Designing a minibinder against a Methylovulum N-acetyltransferase

The target is an N-acetyltransferase from Methylovulum, with this sequence: MQAITLRPETAADELLLRQIYAASRNEELASVPWTDAQKSAFLAMQFDLQRSHYRQHYPNADFLIVSQADKPIGRYYLHRGETDLLLIDIALLPPYRRQGIGSLLLYNLLAEAEEFNKPVQLHVEQFNPAQHLYLKLGFSVIEDKGVHRLMQWRPQASNP

The starting design is a 63-residue minibinder: MFSEEDLKELFKVLKVFLKFMKRYVYYMYMFGLTPEEKKRELKQGAKQMKEFLKKFIEEILKR

Modelled complex:
């Protein structure tokens, strides 16, 4: 059994974070007739835009590194608001996907949300298959803007 | 005049740019930006993608 742990990201994680981003986008660029250098430059620009937006709009969020047995394998970004929890991003390097690590992180998030009686929200892109997992865990769609959806999980009220 | 193959390559690039512009819009809704902030951010992202496209077209024209 390998322990999954979280720690704040630091400047030393820059290359890892760029690798996580590129791994999640490389298939989208597979058919583009660019050199590897051109693809890398485009992805670096897109990573910088995403990171700038996250830091600008959620400066107090927890920007966490996911580790398995002390080996960094992903990122996990969570905003713990006064009235809700917002899952900003969750991403694992490809070798660590489909091993229940993402589900474990989500189960722990929902357990925290239940303890503090807060809803959990997330945004998911139109064709992202992760929607299946969110629906299975009890999230529902509360806004549908076409290109993306806002999904919410609410703690179950105990019988008062 | 662009060859048929050059046009096919250009359309593949444009499809990817559209996908990433949609993702950029997705981030703007995620951040709760005002309509004016969304317009400003979208113009900035489009400008950067335009520069990549311009360089690609210049490469095709040199073939």
């Amino acid at each position: 059994m390998q322990a999954i742990t979280l720690r704040p990201e630091t400047a030393a994680d820059e290359l890892l974070l760029r690798q996580i981003y590129a791994a999640s986008r490389n298939e989208e660029l597979a058919s583009v007739p660019w050199t590897d250098a051109q693809k890398s430059a485009f992805l670096a620009m897109q990573f910088d835009l995403q990171r700038s937006h996250y830091r600008q709009h959620y400066p107090n969020a927890d920007f966490l590194i996911v580790s398995q047995a002390d080996k960094p394998i992903g990122r996990y970004y969570l905003h713990r608001g006064e009235t809700d929890l917002l899952l900003i991003d969750i991403a694992l390097l490809p070798p660590y996907r489909r091993q229940g690590i993402g589900s474990l992180l989500l189960y722990n998030l929902l357990a925290e949300a239940e303890e503090f009686n807060k809803p959990v929200q997330l945004h998911v892109e139109q064709f992202n298959p992760a929607q299946h997992l969110y629906l299975k865990l009890g999230f529902s769609v509360i806004e549908d803007k076409g290109v993306h959806r806002l999904m919410q999980w609410r703690p179950q009220a105990s019988n008062p | 005049m662009f060859s048929e193959e050059d046009l096919k390559e250009l359309f593949k690039v444009l499809k990817v740019f559209l996908k990433f512009m949609k993702r950029y819009v997705y981030y703007m809704y995620m951040f709760g930006l005002t309509p004016e902030e969304k317009k400003r951010e979208l113009k900035q992202g489009a400008k950067q993608m335009k520069e990549f496209l311009k360089k690609f077209i210049e490469e095709i024209l040199k073939r």

All structures here are computed, and each outcome is an assessment of the modelled interface rather than a measurement.

What happens when the starting binder takes F17->D, R23->A, F31->Y and L33->F together? Predicted binding is far weaker. Originally, binder F17 rests on target W34 and F42, binder R23 forms salt bridges with target E28 and E125, and binder F31 and L33 meet the target around H57. The variant cannot be placed reliably, so its contacts are unknown. Putting a charge against aromatic rings and removing the salt bridges are both plausible costs.

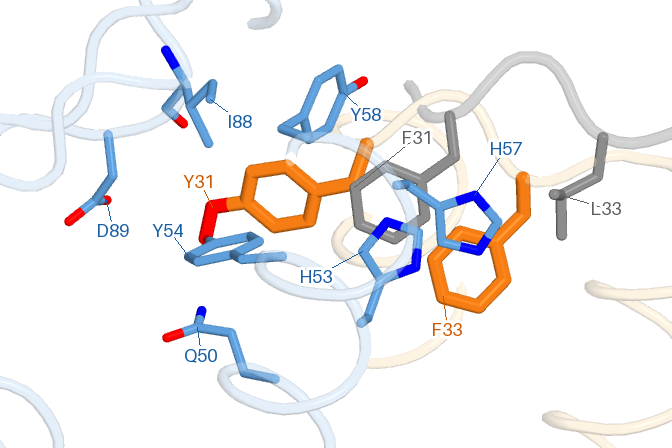
Binder changes F31->Y and L33->F near target H53, Y54, H57 and Y58, with old side chains in gray, new ones in orange and target residues in blue. The close-ups each come from a single predicted structure, whose polar contacts are dashed; the text goes by what most predictions agree on, which may be fewer bonds.

How does the starting design respond to M30->R and F56->Y? Predicted binding is about the same, and neither change is kept. Binder R30 gains a hydrogen bond to target H123 but gives up methionine's contacts with target Y54, Y58 and I88. The ring at binder position 56 still meets target W34, though no longer P33. The gains and losses may cancel.

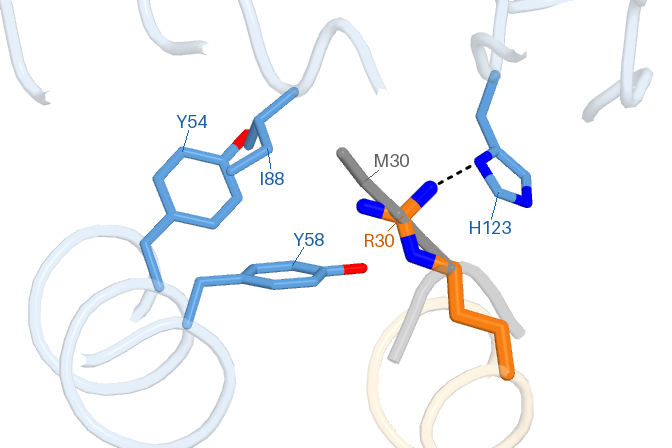
Binder change M30->R among target Y54, Y58, I88 and H123.

What about Y26->D, Y27->L and Q48->L? The predicted effect is neutral, so the start remains the running best. Binder position 26 trades a hydrogen bond to the backbone of target H123 for bonds to target H148. Binder position 27 shifts from target Q50 to H53, while binder L48 touches target M45 and L49 just as glutamine does.

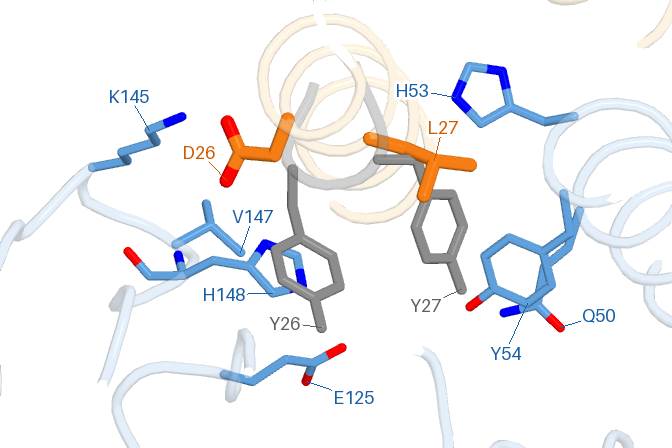
Binder changes Y26->D and Y27->L near target Q50, H53, V147 and H148.

Where do Y27->L, Y29->E, M30->Q and F31->V, all late in the binder's first helix, lead? Predicted binding is stronger, and this variant becomes the running best. Binder L27 loses tyrosine's hydrogen bond to target Q50 but spreads across target L49, Q50, H53 and Y54. Binder E29 adds a salt bridge to target K145, and binder Q30 adds hydrogen bonds to target Y54 and the I88 backbone. Binder V31 keeps the same partners as the larger phenylalanine. The new polar pairings may help, but no single change can take the credit.

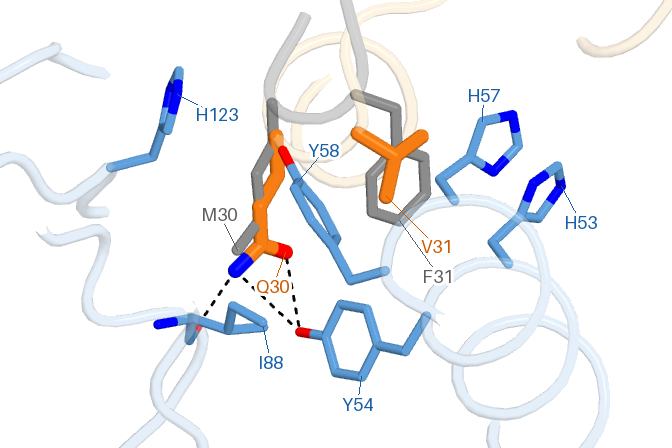
Binder changes F31->V and M30->Q beside target H53, Y54, Y58, I88 and H123.

On this new background, what does L33->A do in the loop between the binder's helices? The predicted effect is positive, and alanine is carried forward. Leucine lies against target H57, which alanine hardly reaches. Elsewhere, binder Y24 gains a hydrogen bond to target Q46, and binder K12 meets target S31. The local contacts do not explain the gain, though a smaller loop residue may let the helices settle differently.

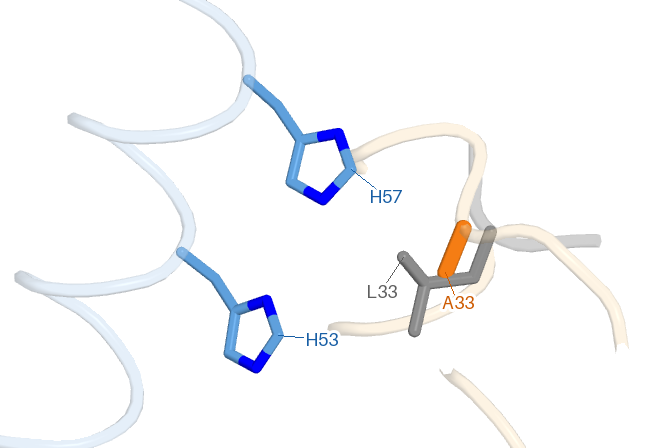
Binder change L33->A next to target H53 and H57.

How do K12->R, E37->Q and E41->D fare together? Predicted binding is much weaker, and the variant is dropped. Binder R12 adds a hydrogen bond to the backbone of target S31, and binder D41 adds one to target H53. However, binder E37's hydrogen bonds to target Q56 and H57 give way to simple contact with H57, and binder Y24 lets go of target Q46. Those losses may dominate, even though each substitution looks chemically mild.

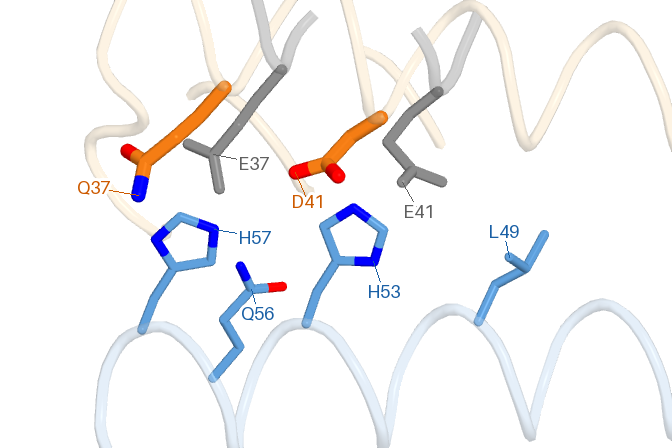
Binder changes E41->D and E37->Q facing target H53, Q56 and H57.

What follows from F20->L, Q30->W, E41->K and F52->I? The predicted effect is strongly negative. In the running best, binder F20 and F52 both lean on target F42, binder Q30 bonds to target Y54, and binder E41 lies against target H53. No dependable arrangement emerges for the variant, so lost aromatic packing, crowding by tryptophan and the reversed charge are only candidate explanations.

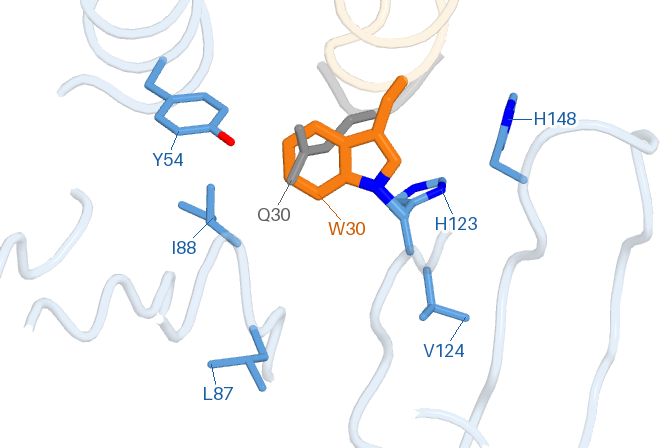
Binder change Q30->W among target Y54, I88, H123 and H148.

And if the changes are V16->T, A33->R, E41->R and F52->L? Predicted binding is far weaker than for the running best. Beforehand, binder V16 sits against target L29 and V32, and binder F52 against target A41, F42 and M45, all nonpolar partners. The new complex is too uncertain to read. Like the previous variant, it puts a positive charge at binder position 41 and removes the ring at 52, and either could matter.

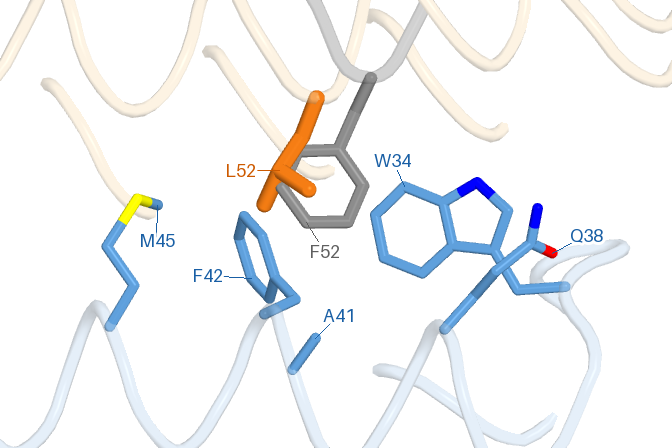
Binder change F52->L near target W34, A41, F42 and M45.

What does M28->Q do alone? The predicted effect is negative, so methionine stays. Binder M28 rests on target H53, whereas glutamine only grazes it. Nearby, binder L27 loses target L49, and binder Q30 loses its hydrogen bond to target Y54. This suggests that a nonpolar side chain at position 28 helps seat this stretch of the binder.

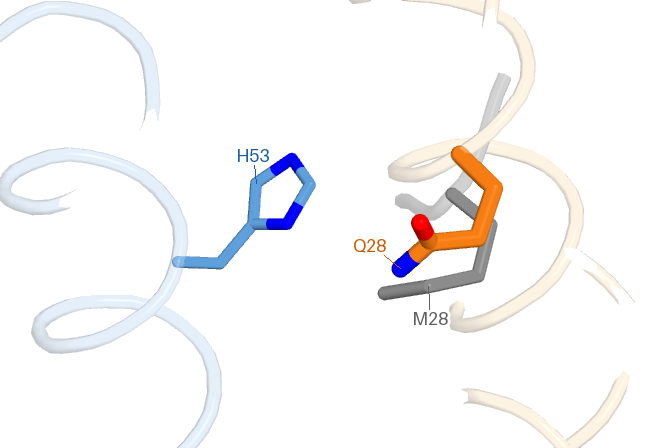
Binder change M28->Q beside target H53.

How does the running best take E9->I, F20->E, Q30->N and E37->Q? Predicted binding weakens. Binder E20 forms a salt bridge with target R25, but it also sits near the like charge of target E28. The shorter binder N30 loses glutamine's hydrogen bonds, binder Q37 finds no lasting partner, and binder I9 simply keeps contact with target P33. One new salt bridge apparently cannot offset the rest.

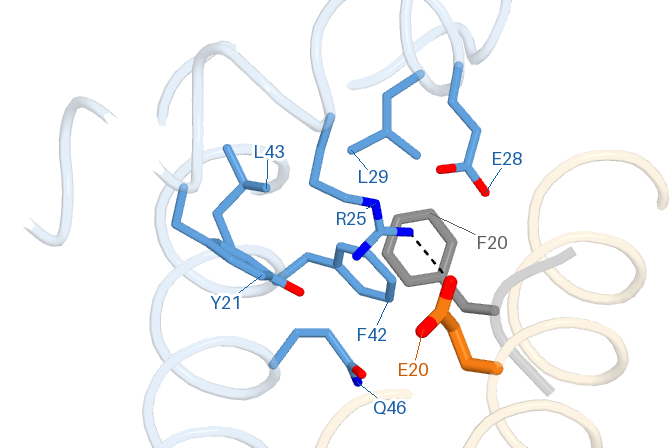
Binder change F20->E among target R25, E28, F42 and Q46.

What comes of pairing K12->T with M28->S? The predicted effect is negative, and both are discarded. Binder position 12 moves from target S31 to V32 and P33. Binder S28 scarcely reaches target H53, and its neighbor L27 loses target L49 and Q50. The resemblance to M28->Q points to the polar residue at 28, although this pair does not isolate it.

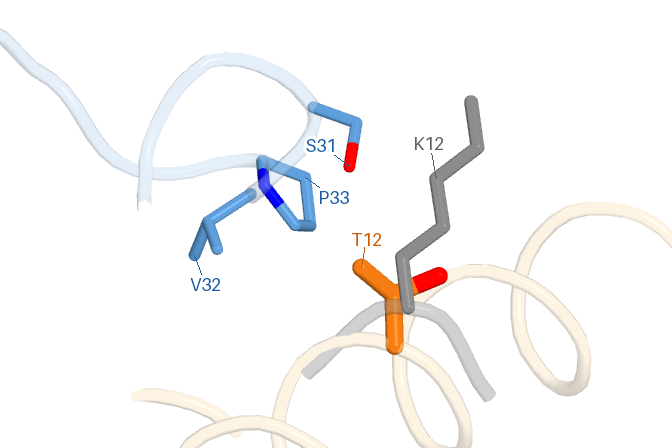
Binder change K12->T near target S31, V32 and P33.

What if Y26->D is combined with E59->Q? Predicted binding is stronger, and both enter the running best. Binder D26 leaves target H123, V124 and E125, instead touching target V147 and hydrogen bonding to H148. Binder Q59 only brushes target Q38, where glutamate makes a hydrogen bond. Aspartate is a reasonable partner for histidine, but the same change appears in an earlier neutral variant, so any benefit may depend on its surroundings.

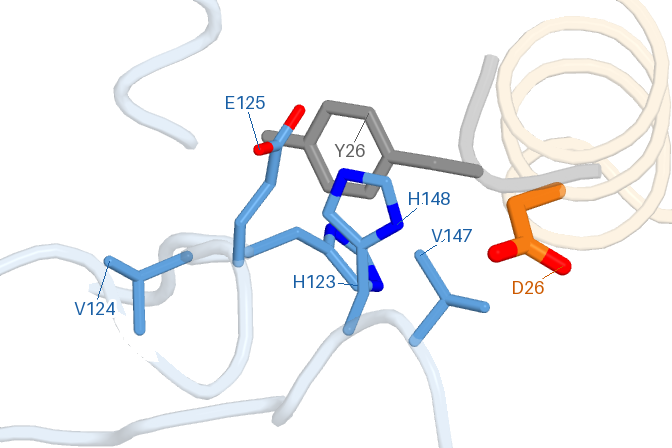
Binder change Y26->D beside target H123, E125, V147 and H148.

From there, what is the effect of K12->I, F17->I and M28->L? Predicted binding is much stronger, and all three are carried forward. Binder I12 settles on target V32 and P33, which lysine only skims in the preceding model, and binder L28 firms up a contact with target H53 that has become marginal. Binder I17 keeps target W34 while giving up F42, and binder Y24 gains a hydrogen bond to target H53. A closer fit of branched nonpolar side chains is a likely reason, with each one's share unknown.

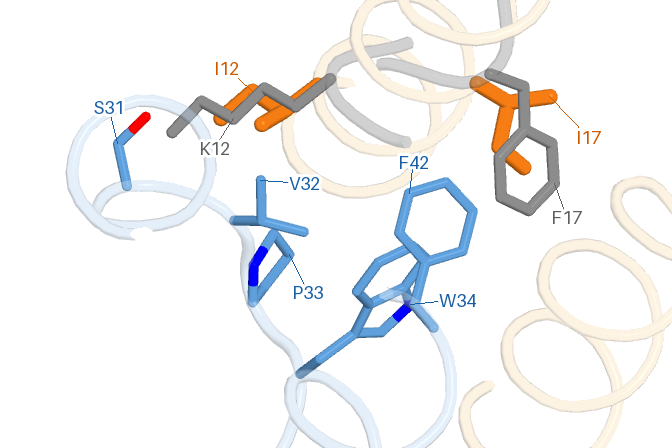
Binder changes K12->I and F17->I near target V32, P33, W34 and F42.

How does F52->Q play out in the binder's second helix? Its predicted effect is negative. Binder F52 spans target W34, A41, F42 and M45, while glutamine reaches only F42. Binder Q48 and M49 also lose target M45. This nonpolar patch seems to call for a broad ring, and phenylalanine stays.

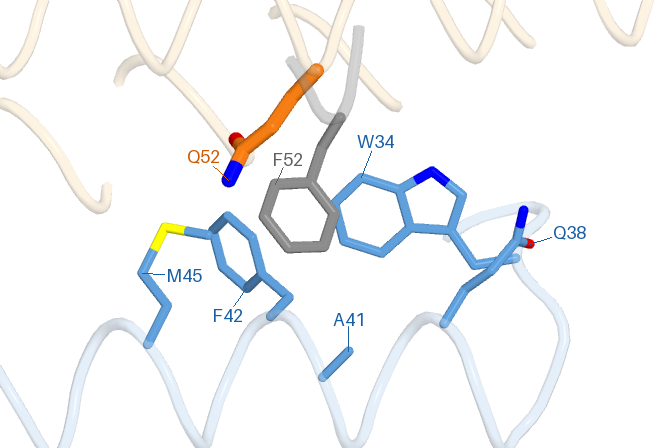
Binder change F52->Q facing target W34, A41, F42 and M45.

What do R23->E and E37->L bring? Predicted binding is far weaker, and neither is kept. Binder R23 pairs with target E28 and E125 while tolerating the nearby positive charge of target R25. Glutamate inverts that arrangement, pairing with the arginine but facing both acids. Binder L37 also cannot make glutamate's hydrogen bonds to target Q56 and H57, so both changes plausibly contribute.

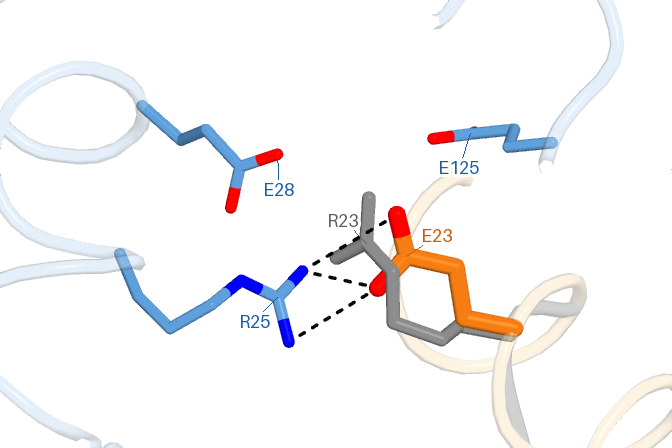
Binder change R23->E among target R25, E28 and E125.

How about R23->W with V31->H? The predicted effect is negative, leaving the running best as it is. Binder W23 lies against target R25, Q46 and Q50 but forfeits arginine's salt bridges. Binder H31 gains a hydrogen bond to target Y58 and loses valine's contacts with target H57, while binder Y24 parts from target H53. The added packing probably does not make up for the lost polar pairings.

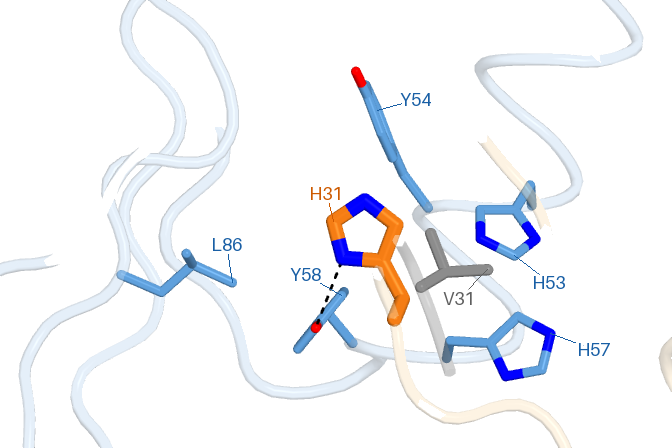
Binder change V31->H near target H53, Y54, H57 and Y58.

What happens with F52->M? Predicted binding is weaker, so phenylalanine is retained. Of the ring's target partners, methionine keeps only F42, and binder Q48 and M49 again lose target M45. Since a nonpolar replacement behaves much like glutamine, the ring's size and shape appear to matter beyond hydrophobicity alone.

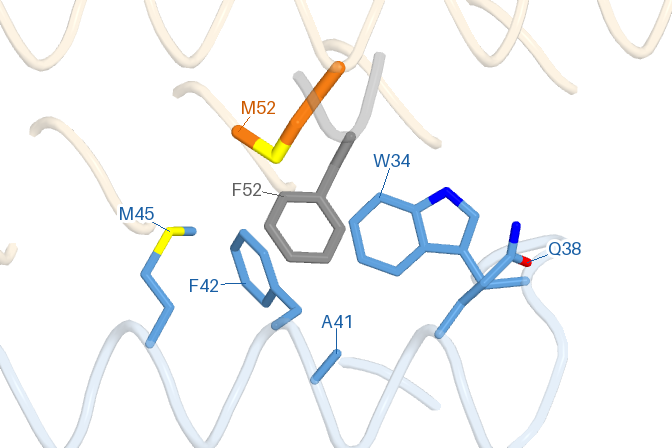
Binder change F52->M beside target W34, A41, F42 and M45.

Where does restoring tyrosine with D26->Y, alongside Q59->H, leave the design? The predicted effect is negative, and the pair is set aside. Binder Y26 regains its hydrogen bond to the backbone of target H123 but loses aspartate's bond to target H148. Binder H59 has no stable contact, whereas Q59 bonds to target Q38 in the current running best. Either lost bond could be responsible.

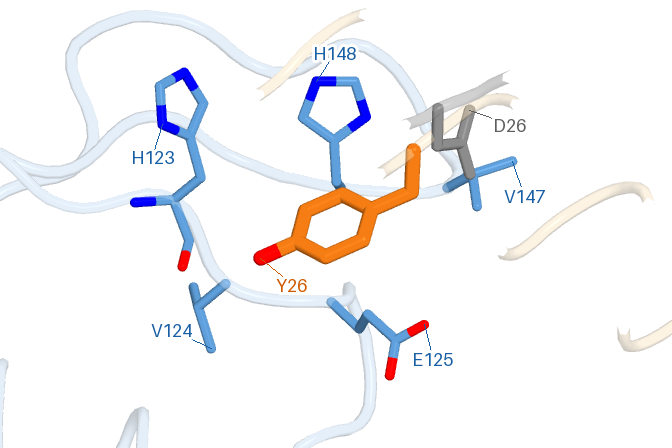
Binder change D26->Y near target H123, E125 and H148.

What does the single change F56->L do? Predicted binding is much weaker, and it is not adopted. Binder F56 rests on target P33, which leucine hardly meets. Binder V16 also shifts from target W34 to F42, and binder Q59 loses its bond to target Q38. Because tyrosine is tolerated here in an earlier paired variant, an aromatic ring may be what holds this end of the binder against the target loop.

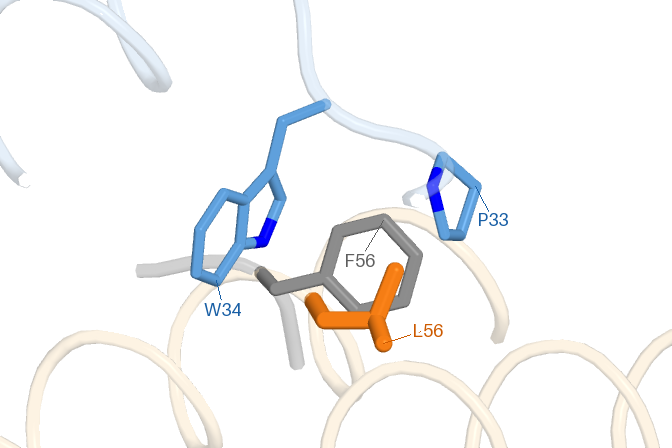
Binder change F56->L next to target P33 and W34.

The best design overall carries K12->I, F17->I, Y26->D, Y27->L, M28->L, Y29->E, M30->Q, F31->V, L33->A and E59->Q. Its interface is modelled with confidence, and its predicted binding is far stronger than that of the start.

Its sequence is: MFSEEDLKELFIVLKVILKFMKRYVDLLEQVGATPEEKKRELKQGAKQMKEFLKKFIEQILKR

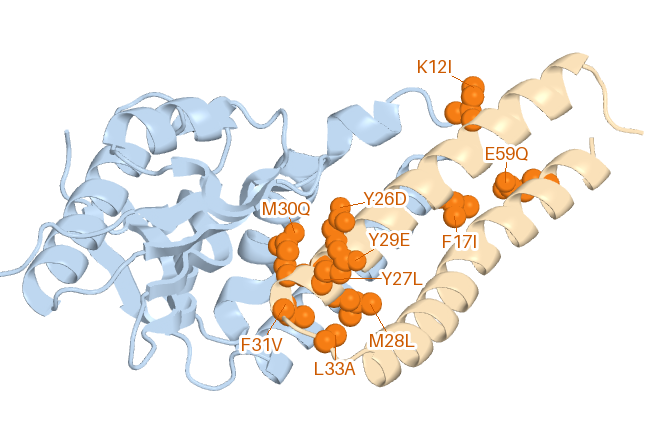
The whole final complex, with the target in pale blue, the binder in pale orange and side chains that differ from the start as orange spheres.

Against this target, the predictions favor nonpolar cover for the V32, P33 and W34 loop and the nearby F42 and M45. The binder supplies it with branched side chains at 12, 13, 16 and 17 and aromatic rings at 20, 52 and 56. The evidence is clearest for binder F52 and F56, where single nonaromatic replacements weaken predicted binding. Around target H53, Y54, H57 and Y58, the favored binder has leucines at 27 and 28, valine at 31 and a small alanine at loop position 33, the only retained change tested alone.

The predictions also favor matched polar partners, though this evidence comes from combined changes. Binder R23 pairs with target E28 and E125, binder D26 and Q30 bond to target H148, binder E37 to target Q56 and H57, and binder E41 to target H53. On the binder, the models argue against acids at 17 or 20, polar residues at 28, bulk at 33, positive charge at 41, and giving up R23, E37 or the rings at 52 and 56.